The target was a Rieske domain-containing protein from Methanosarcina.

Target sequence: MVGKMSSEKVPEKGSNPDFEPPWFYAADENSLKEGKLLHVEPGGRNVLLLKTEGEIHAFTNICPHARCPMDRGRLEEFTLTCLCHGRRFDVRTGECLNDSLQLKRYKWKLEGGKIGVKIE

Starting antibody Fv, numbered sequentially along each chain: VH: EVQLVQSGAEVKKPGESLKISCKGSGYTLTKPLIGWVRQMPGKGLEWMGLINIKRSYTEYSPSFQGQVTISADKSITTAYLQWSSLKASDTAMYYCARPVSGGGTGLDSWGQGTLVTVSS VL: DIVMTQTPLSSPVTLGQPASISCRSSQSLDLDFDGADLSWLQQRPGQPPRLLIYEASVRHSGVPDRFSGSGAGTDFTLKISRVEAEDVGVYYCMQTFQFPRTFGGGTKVEIK

Structure prediction before any mutation:
């Protein structure tokens, strides 16, 4: 039986055959566990992946208040708290509960057990 | 244009209850936050706390925790400040205010104030 | 809590002359490399406060350009280039960098 191709073509960007621009590899699905905050850099962008109540969400990893890393925060069900200065965000919308701020959301998808994030 | 209209002045005795209101006209979903500020006679401004009307999230300054209740009725875009038992030291002007749109840090809309006088 | 200290307590000013109000915070209010989480409010006699400046130096819509804010870290200044009669009142700095939000003690500007 002829098995695999003798050589594999590498996409021009990302070097990941499962994703092509504007989609970039972010993480393996099994590396993101319930309640975990994971800083990733798909396409060179600082992105936070999290999972709560079985749902994956993708946001900027940069707090819009003073640019603290969001992955150092605390996740409680649907509330993500930046621990630097206490800004709290609803992860379903990115809206700040206690200030006039918005946490930027990213689209994501699953392909082959891998999470891709859309960077435009 | 958002405007904040507060309920009228109150003259009360110690031990009485009171609920004052702050109604937003022209309310939008982008400005769900209402804060409360106290100004004692001849004194400066003190932050009391805030409410996110959209999410029913309330946050108090530590010195006011347990001293007042902040609540809201989302259906009429109205926030409330309430005492179960007034003290003479509650005599003050009470303002409601909203933060600047777009993630700014200022309070760009202020109610006209509600003067509360508590005397025996 | 972040302590906000204003000086002077009172600033009597000749009409048409400049005024300068200082605000010092007990810790830095810098928002990284741009601006600070510091605003200035004006309260005219018998009126609610109104916003003049936010992010230390950004003039709010409708505020005359004779008002300017500057500073970073822990030291901030509000300047009125030419004081007018309508500028009489009490000026407050306010921080929202850390909860609870806190105000300075106020500076009274009056015409002498």
């Amino acid at each position: 039986m002829v098995g695999k191709m003798s050589s594999e073509k590498v996409p021009e960007k990302g070097s990941n055959p499962d994703f092509e621009p504007p989609w970039f590899y972010a993480a393996d699905e099994n590396s993101l566990k319930e309640g975990k905050l994971l800083h990733v850099e798909p396409g060179g962008r600082n992105v936070l992946l999290l999972k709560t109540e079985g749902e994956i969400h993708a946001f900027t990893n940069i707090c819009p208040h003073a640019r603290c890393p969001m992955d150092r925060g605390r996740l409680e069900e649907f509330t993500l708290t930046c621990l630097c200065h206490g800004r709290r965000f609803d992860v379903r919308t990115g809206e700040c509960l206690n200030d006039s701020l918005q946490l930027k959301r990213y689209k994501w998808k699953l392909e082959g057990g891998k999470i891709g994030v859309k960077i435009e | 244009e958002v405007q904040l209209v507060q309920s009228g002045a109150e003259v009360k005795k110690p031990g009485e209850s009171l609920k004052i209101s702050c109604k937003g006209s022209g309310y939008t979903l982008t400005k769900p936050l209402i804060g409360w500020v106290r100004q004692m006679p001849g004194k400066g401004l003190e932050w009391m706390g805030l409410i996110n009307i959209k999410r029913s999230y309330t946050e108090y300054s530590p010195s006011f925790q347990g001293q007042v209740t902040i609540s809201a009725d989302k259906s009429i875009t109205t926030a409330y400040l309430q005492w179960s038992s007034l003290k003479a030291s509650d005599t003050a002007m009470y303002y409601c205010a909203r933060p600047v749109s777009g993630g700014g840090t200022g309070l760009d809309s202020w109610g006209q104030g509600t003067l509360v006088t508590v005397s025996s | 809590d972040i302590v906000m200290t204003q000086t002077p307590l009172s600033s009597p000013v000749t009409l048409g002359q400049p005024a300068s109000i200082s605000c010092r915070s007990s810790q830095s209010l810098d928002l990284d490399f741009d601006g600070a989480d510091l605003s200035w409010l004006q309260q005219r006699p018998g009126q609610p406060p109104r916003l003049l400046i936010y992010e230390a130096s950004v003039r709010h819509s409708g505020v005359p350009d004779r008002f300017s804010g500057s500073g970073a870290g822990t030291d901030f200044t509000l300047k009125i280039s030419r004081v007018e009669a309508e500028d009489v009142g009490v000026y407050y700095c306010m921080q929202t960098f850390q909860f609870p939000r806190t105000f300075g003690g106020g500076t009274k500007v009056e015409i002498k």

Every structure and binding effect described here was predicted by computation, not measured.

## Variant 1: heavy-chain 33, light-chain 96

The substitutions were L to Q at heavy-chain position 33 and T to D at light-chain position 96. The leucine had rested against target N98 and D99, and the threonine's backbone had hydrogen-bonded to target R87. The variant ranked level with the parent sequence and was not kept.

Q33 preserved the packing and added hydrogen bonds to the backbone of target C96 and D99. D96 added a salt bridge to target R87 but sat near target D99, so repulsion may have cancelled the gains.

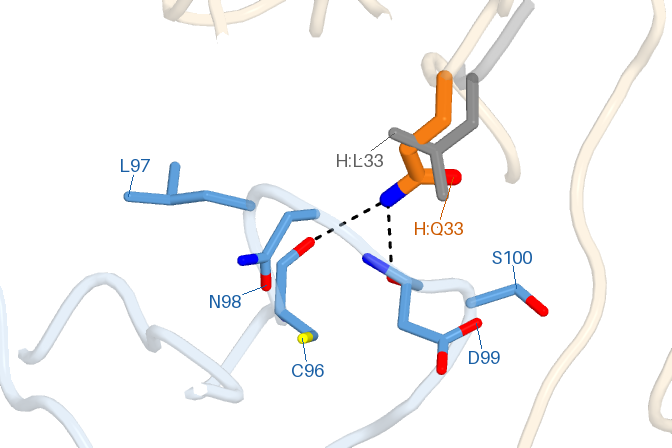
L (gray) to Q (orange) at heavy-chain position 33, with target C96 through S100 in blue. Throughout, dashed lines are the polar contacts of just the one model drawn; the text follows the consensus of the predictions, so the two can differ.

## Variant 2: heavy-chain 55

R to D at heavy-chain position 55 replaced an arginine that paired with target D90 and lay against L97, close to the target's own R92. Computed binding went down, and the arginine stayed.

No reliable pose emerged. An aspartate was probably unwelcome beside the target's acidic D90 and E95, and too short to cover L97.

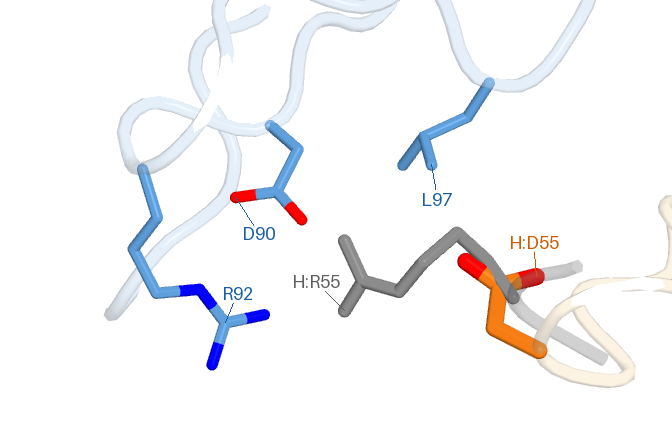
R to D at heavy-chain position 55, with target D90, R92 and L97.

## Variant 3: light-chain 31 and 37

The light chain took L to I at position 31 and D to N at position 37. Both old residues had contacted target H65, and the aspartate had also formed a salt bridge with target R87. The ranking hardly moved, so the parent sequence stood.

I31 only grazed target H65 and A66, while N37 retained the hydrogen bond to H65 without the salt bridge. That charge pair therefore seemed dispensable.

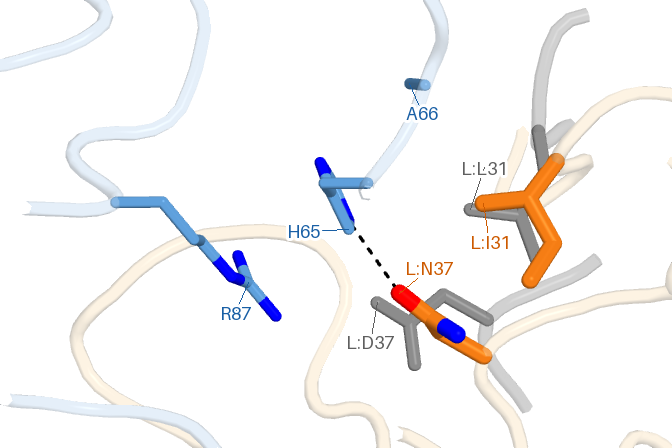
L to I at light-chain position 31 and D to N at 37, with target H65, A66 and R87.

## Variant 4: heavy-chain 103, light-chain 33

G to Q at heavy-chain position 103 came with F to D at light-chain position 33. The glycine had hydrogen-bonded to target S100, backbone to backbone, and the phenylalanine had leaned on target R67. Computed binding was essentially unchanged, and neither substitution was adopted.

Q103 brushed target P64 and D99 through L101, and D33 found no lasting partner. The contacts did not explain why these losses cost so little.

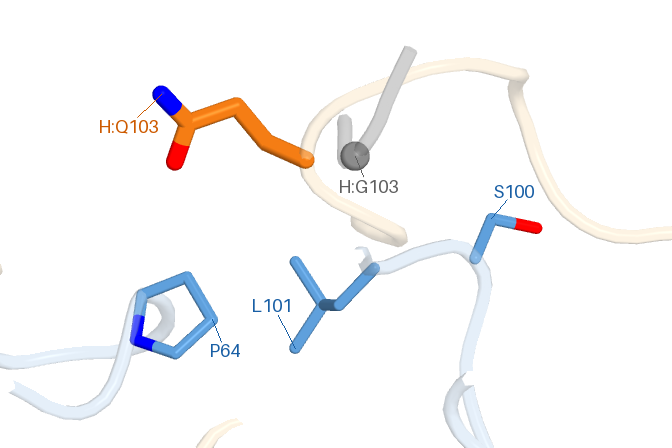
G to Q at heavy-chain position 103, with target P64, S100 and L101.

## Variant 5: heavy-chain 33, light-chain 37 and 101

This variant combined L to V at heavy-chain position 33, D to L at light-chain position 37 and R to S at light-chain position 101. On the target, the leucine had touched N98 and D99, the aspartate H65 and R87, and the arginine D99. It ranked far lower than the parent sequence.

The complex could not be modelled with confidence. Removing the salt bridges to target R87 and D99 while shortening the leucine plausibly took away too much, though the blame could not be divided.

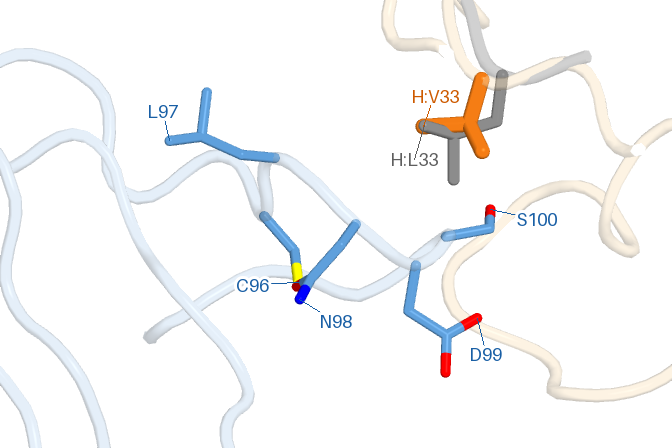
L to V at heavy-chain position 33, with target C96 through S100.

## Variant 6: heavy-chain 105

T to R at heavy-chain position 105 changed a CDR-H3 residue with no stable target contact. The variant came out ahead in the prediction and became the parent sequence.

R105 reached target P64 and H65 only marginally. Its length or charge may have helped, but such faint contacts did not account for the gain.

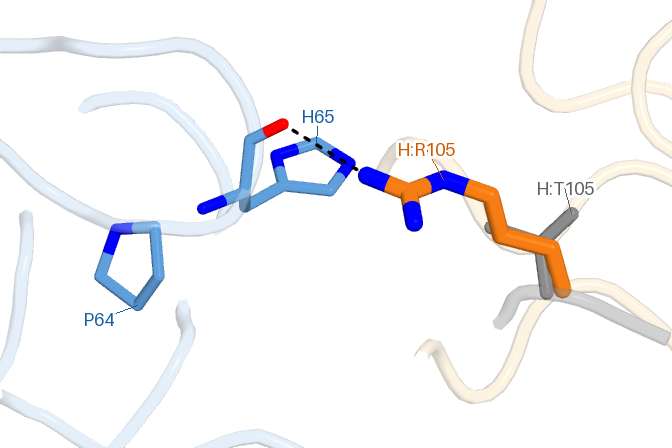
T to R at heavy-chain position 105, with target P64 and H65.

## Variant 7: light-chain 97 and 99

In light-chain CDR-L3, F to Y at position 97 accompanied F to E at position 99. F97 had packed against target H65 and H85, its backbone bonded to R87, while F99 had covered target G86, R87 and N98. The pair ranked lower and was dropped.

Y97 added hydrogen bonds to target H65 and H85, but E99 made only glancing contact, and light-chain R101 lost its salt bridge to target D99. Exchanging a broad ring for a carboxylate at 99 was the likelier cause, although it was not tested alone.

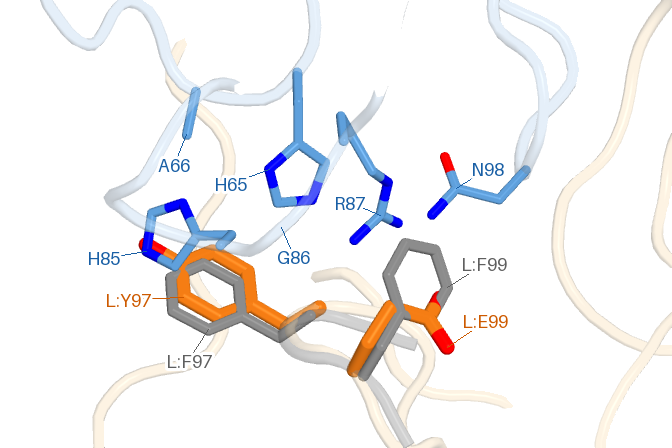
F to Y at light-chain position 97 and F to E at 99, with target H65, H85, R87 and N98.

## Variant 8: heavy-chain 33, light-chain 31

Next came L to Y at heavy-chain position 33, which sat against target N98 and D99, and L to V at light-chain position 31, which sat against target H65. Computed binding fell, and both leucines stayed.

V31 still met H65. Y33 extended its packing to target S100 and hydrogen-bonded to the backbone of C96 and D99, yet the salt bridge from light-chain R101 to target D99 again disappeared. The bulkier ring may have disturbed that pairing.

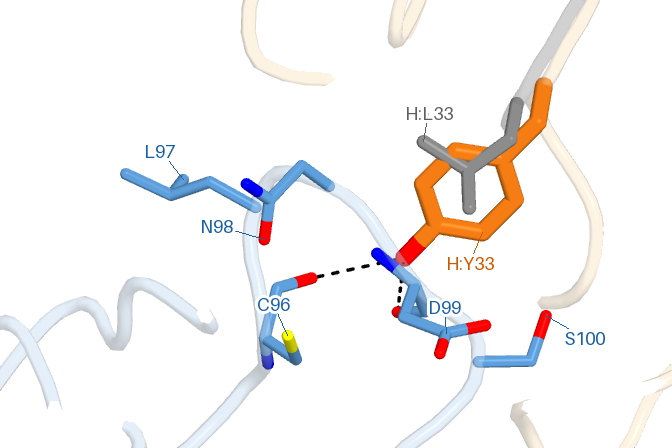
L to Y at heavy-chain position 33, with target C96 through S100.

## Variant 9: heavy-chain 29

L to S at heavy-chain position 29 altered a CDR-H1 residue that had no regular partner on the target. The prediction was about even, and the parent sequence was retained. The serine did not engage the target either, which probably explained the indifference.

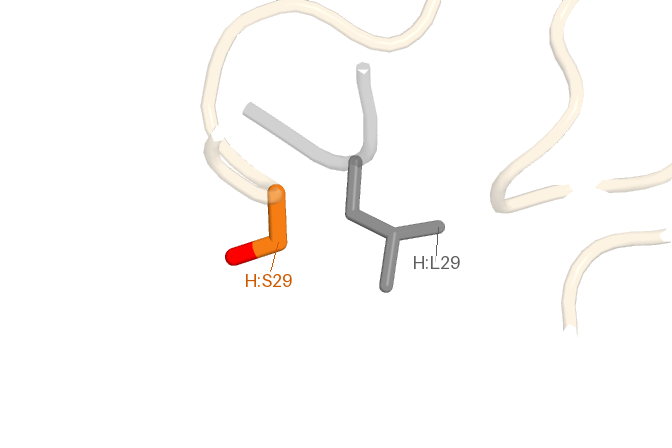
L to S at heavy-chain position 29, with no target residue near enough to draw.

## Variant 10: heavy-chain 52 and 55

Heavy-chain CDR-H2 received N to V at position 52 and R to H at position 55. N52 had hydrogen-bonded to the backbone of target L97. In this parent sequence, R55 had packed against that leucine, hydrogen-bonded to target T93 and paired with E95. The variant came out far behind in the prediction.

Its placement was too uncertain to read contacts from. Valine's side chain cannot hydrogen-bond and histidine lacks arginine's reach, so either could have loosened the loop's hold.

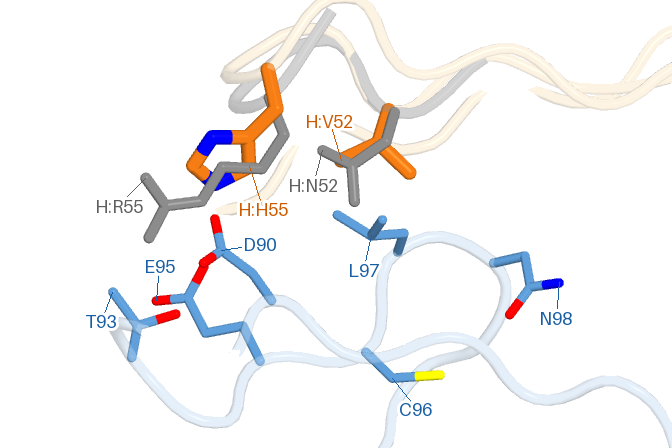
N to V at heavy-chain position 52 and R to H at 55, overlaid on the parent pose with target T93, E95 and L97.

## Variant 11: heavy-chain 52, light-chain 99

N to I at heavy-chain position 52 was paired with F to S at light-chain position 99. The asparagine had bonded to target L97's backbone, and the ring had covered target G86, R87 and N98. Computed binding dropped steeply.

There was again no trustworthy pose. Both variants with a branched hydrophobe at 52 fared badly, suggesting that the hydrogen bond mattered, but each carried another substitution that could have been responsible.

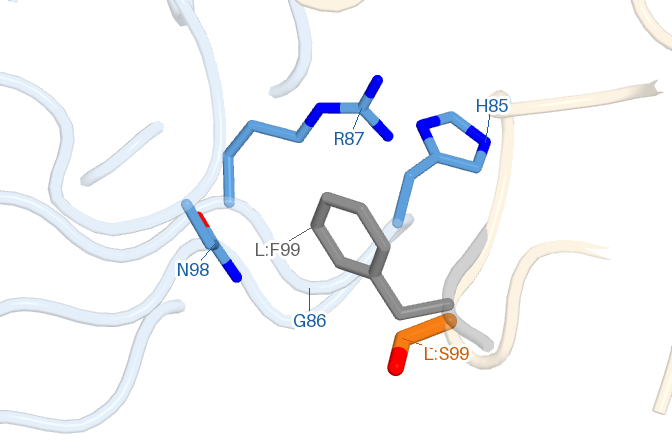
F to S at light-chain position 99, overlaid on the parent pose with target H85, G86, R87 and N98.

## Variant 12: heavy-chain 55, light-chain 31

Here the substitutions were R to Y at heavy-chain position 55 and L to N at light-chain position 31. The arginine had engaged target T93, E95 and L97, and the leucine target H65. This variant ranked higher and took over as the parent sequence.

Y55 lay across target D90, E95 and L97 and hydrogen-bonded to T93 and E95, whereas N31 only skimmed target H65 and A66. Light-chain F33 gained packing against target P64 and H65, as did heavy-chain E59 against target N98, while light-chain D37 lost its salt bridge. Tyrosine's combination of ring and hydroxyl plausibly suited this partly polar patch, though the light-chain changes may have contributed.

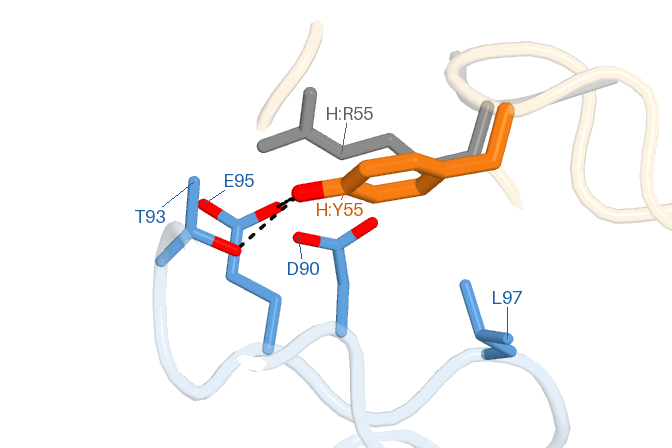
R to Y at heavy-chain position 55, with target D90, T93, E95 and L97.

## Variant 13: heavy-chain 33

L to V at heavy-chain position 33 was now tried alone, shortening the side chain that met target N98 and D99. It ranked lower, and leucine was kept.

V33 lost both partners and scarcely reached target L97, although light-chain N31 settled against target A66. With glutamine tolerated and tyrosine part of a lower-ranked pair, this site seemed to prefer roughly leucine's length.

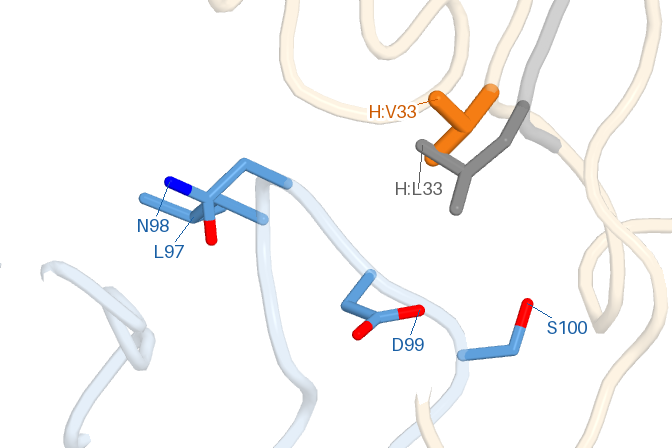
L to V at heavy-chain position 33, with target L97 through S100.

## Variant 14: heavy-chain 29 and 31, light-chain 97

L to S at heavy-chain position 29 and K to N at heavy-chain position 31 joined F to L at light-chain position 97. Only the phenylalanine had steadily touched the target, packing against H65 and H85 with backbone hydrogen bonds to H65 and R87. Computed binding went up, and all three were carried forward.

Light-chain L97 kept the H85 and R87 contacts but let go of H65, and neither new heavy-chain residue engaged the target. Light-chain N31 gained packing against target A66, while heavy-chain E59 lost its packing against target N98. The smaller leucine may have let the light-chain loops settle, but the contacts gave no clear explanation.

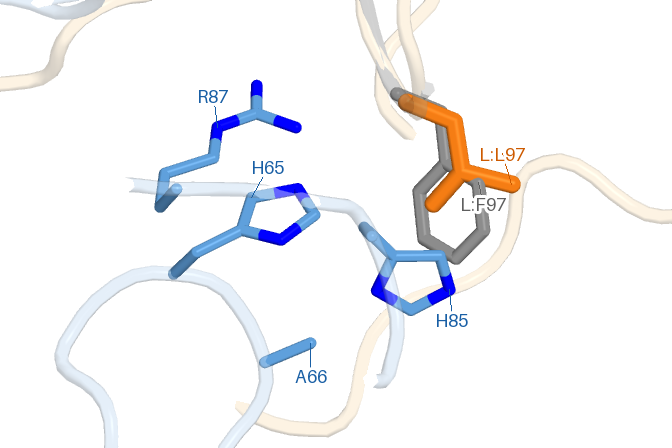
F to L at light-chain position 97, with target H65, A66, H85 and R87.

## Variant 15: heavy-chain 105, light-chain 37 and 99

R to D at heavy-chain position 105 came with D to L at light-chain position 37 and F to M at light-chain position 99. By then the arginine had no persistent contact, the aspartate hydrogen-bonded to target H65, and the phenylalanine rested on target R87 and N98. The variant ranked far lower and was discarded.

D105 formed a salt bridge with target R87 but approached the like-charged D99. L37 touched target H65 without a hydrogen bond, M99 kept the ring's partners, and heavy-chain Y57 came away from target N98. Repulsion and the lost hydrogen bond may have outweighed the new charge pair.

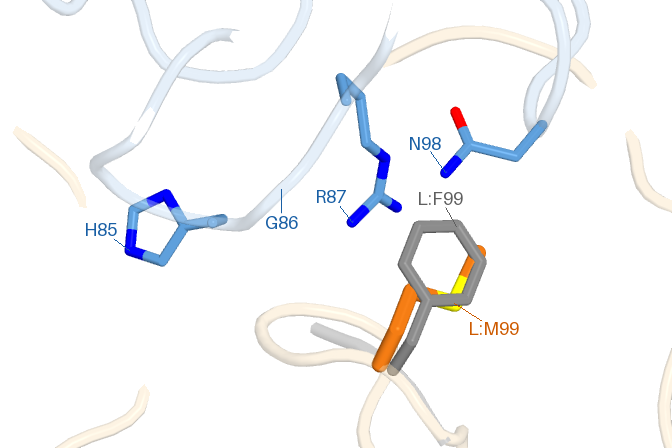
F to M at light-chain position 99, with target H85, G86, R87 and N98.

## The resulting design

Variant 14 was the best overall and ranked far higher than the start. It carried heavy-chain S29, N31, Y55 and R105, and light-chain N31 and L97.

Final sequence: VH: EVQLVQSGAEVKKPGESLKISCKGSGYTSTNPLIGWVRQMPGKGLEWMGLINIKYSYTEYSPSFQGQVTISADKSITTAYLQWSSLKASDTAMYYCARPVSGGGRGLDSWGQGTLVTVSS VL: DIVMTQTPLSSPVTLGQPASISCRSSQSLDNDFDGADLSWLQQRPGQPPRLLIYEASVRHSGVPDRFSGSGAGTDFTLKISRVEAEDVGVYYCMQTLQFPRTFGGGTKVEIK

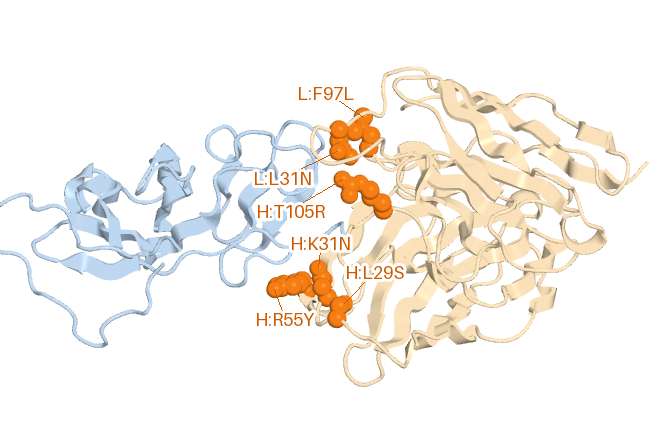
The final complex, with the target pale blue, the binder pale orange and side chains that differ from the start as orange spheres.

## What this target wants

The predictions favored a binder that surrounded target L97, N98 and D99. In the heavy chain, that meant a leucine-length side chain at 33, a hydrogen-bonding asparagine at 52, and tyrosine at 55 to pack and bond near target E95. Heavy-chain L50, K54, Y57 and E59 also lined this region but were never varied.

In the light chain, the favored arrangement had F99 over target R87 and N98, R101 paired with target D99, leucine at 97 against target H85, and aspartate or asparagine at 37 bonded to target H65. Light-chain positions 31 and 33 appeared more forgiving.

Single substitutions argued against valine at heavy-chain 33 and aspartate at heavy-chain 55. Combined ones argued, less directly, against hydrophobes at heavy-chain 52 or light-chain 37, an acid at heavy-chain 105, and loss of light-chain F99 or the R101 salt bridge. Extra polar contacts did not raise computed binding when they came with lost packing, a broken charge pair or an acid beside target D99.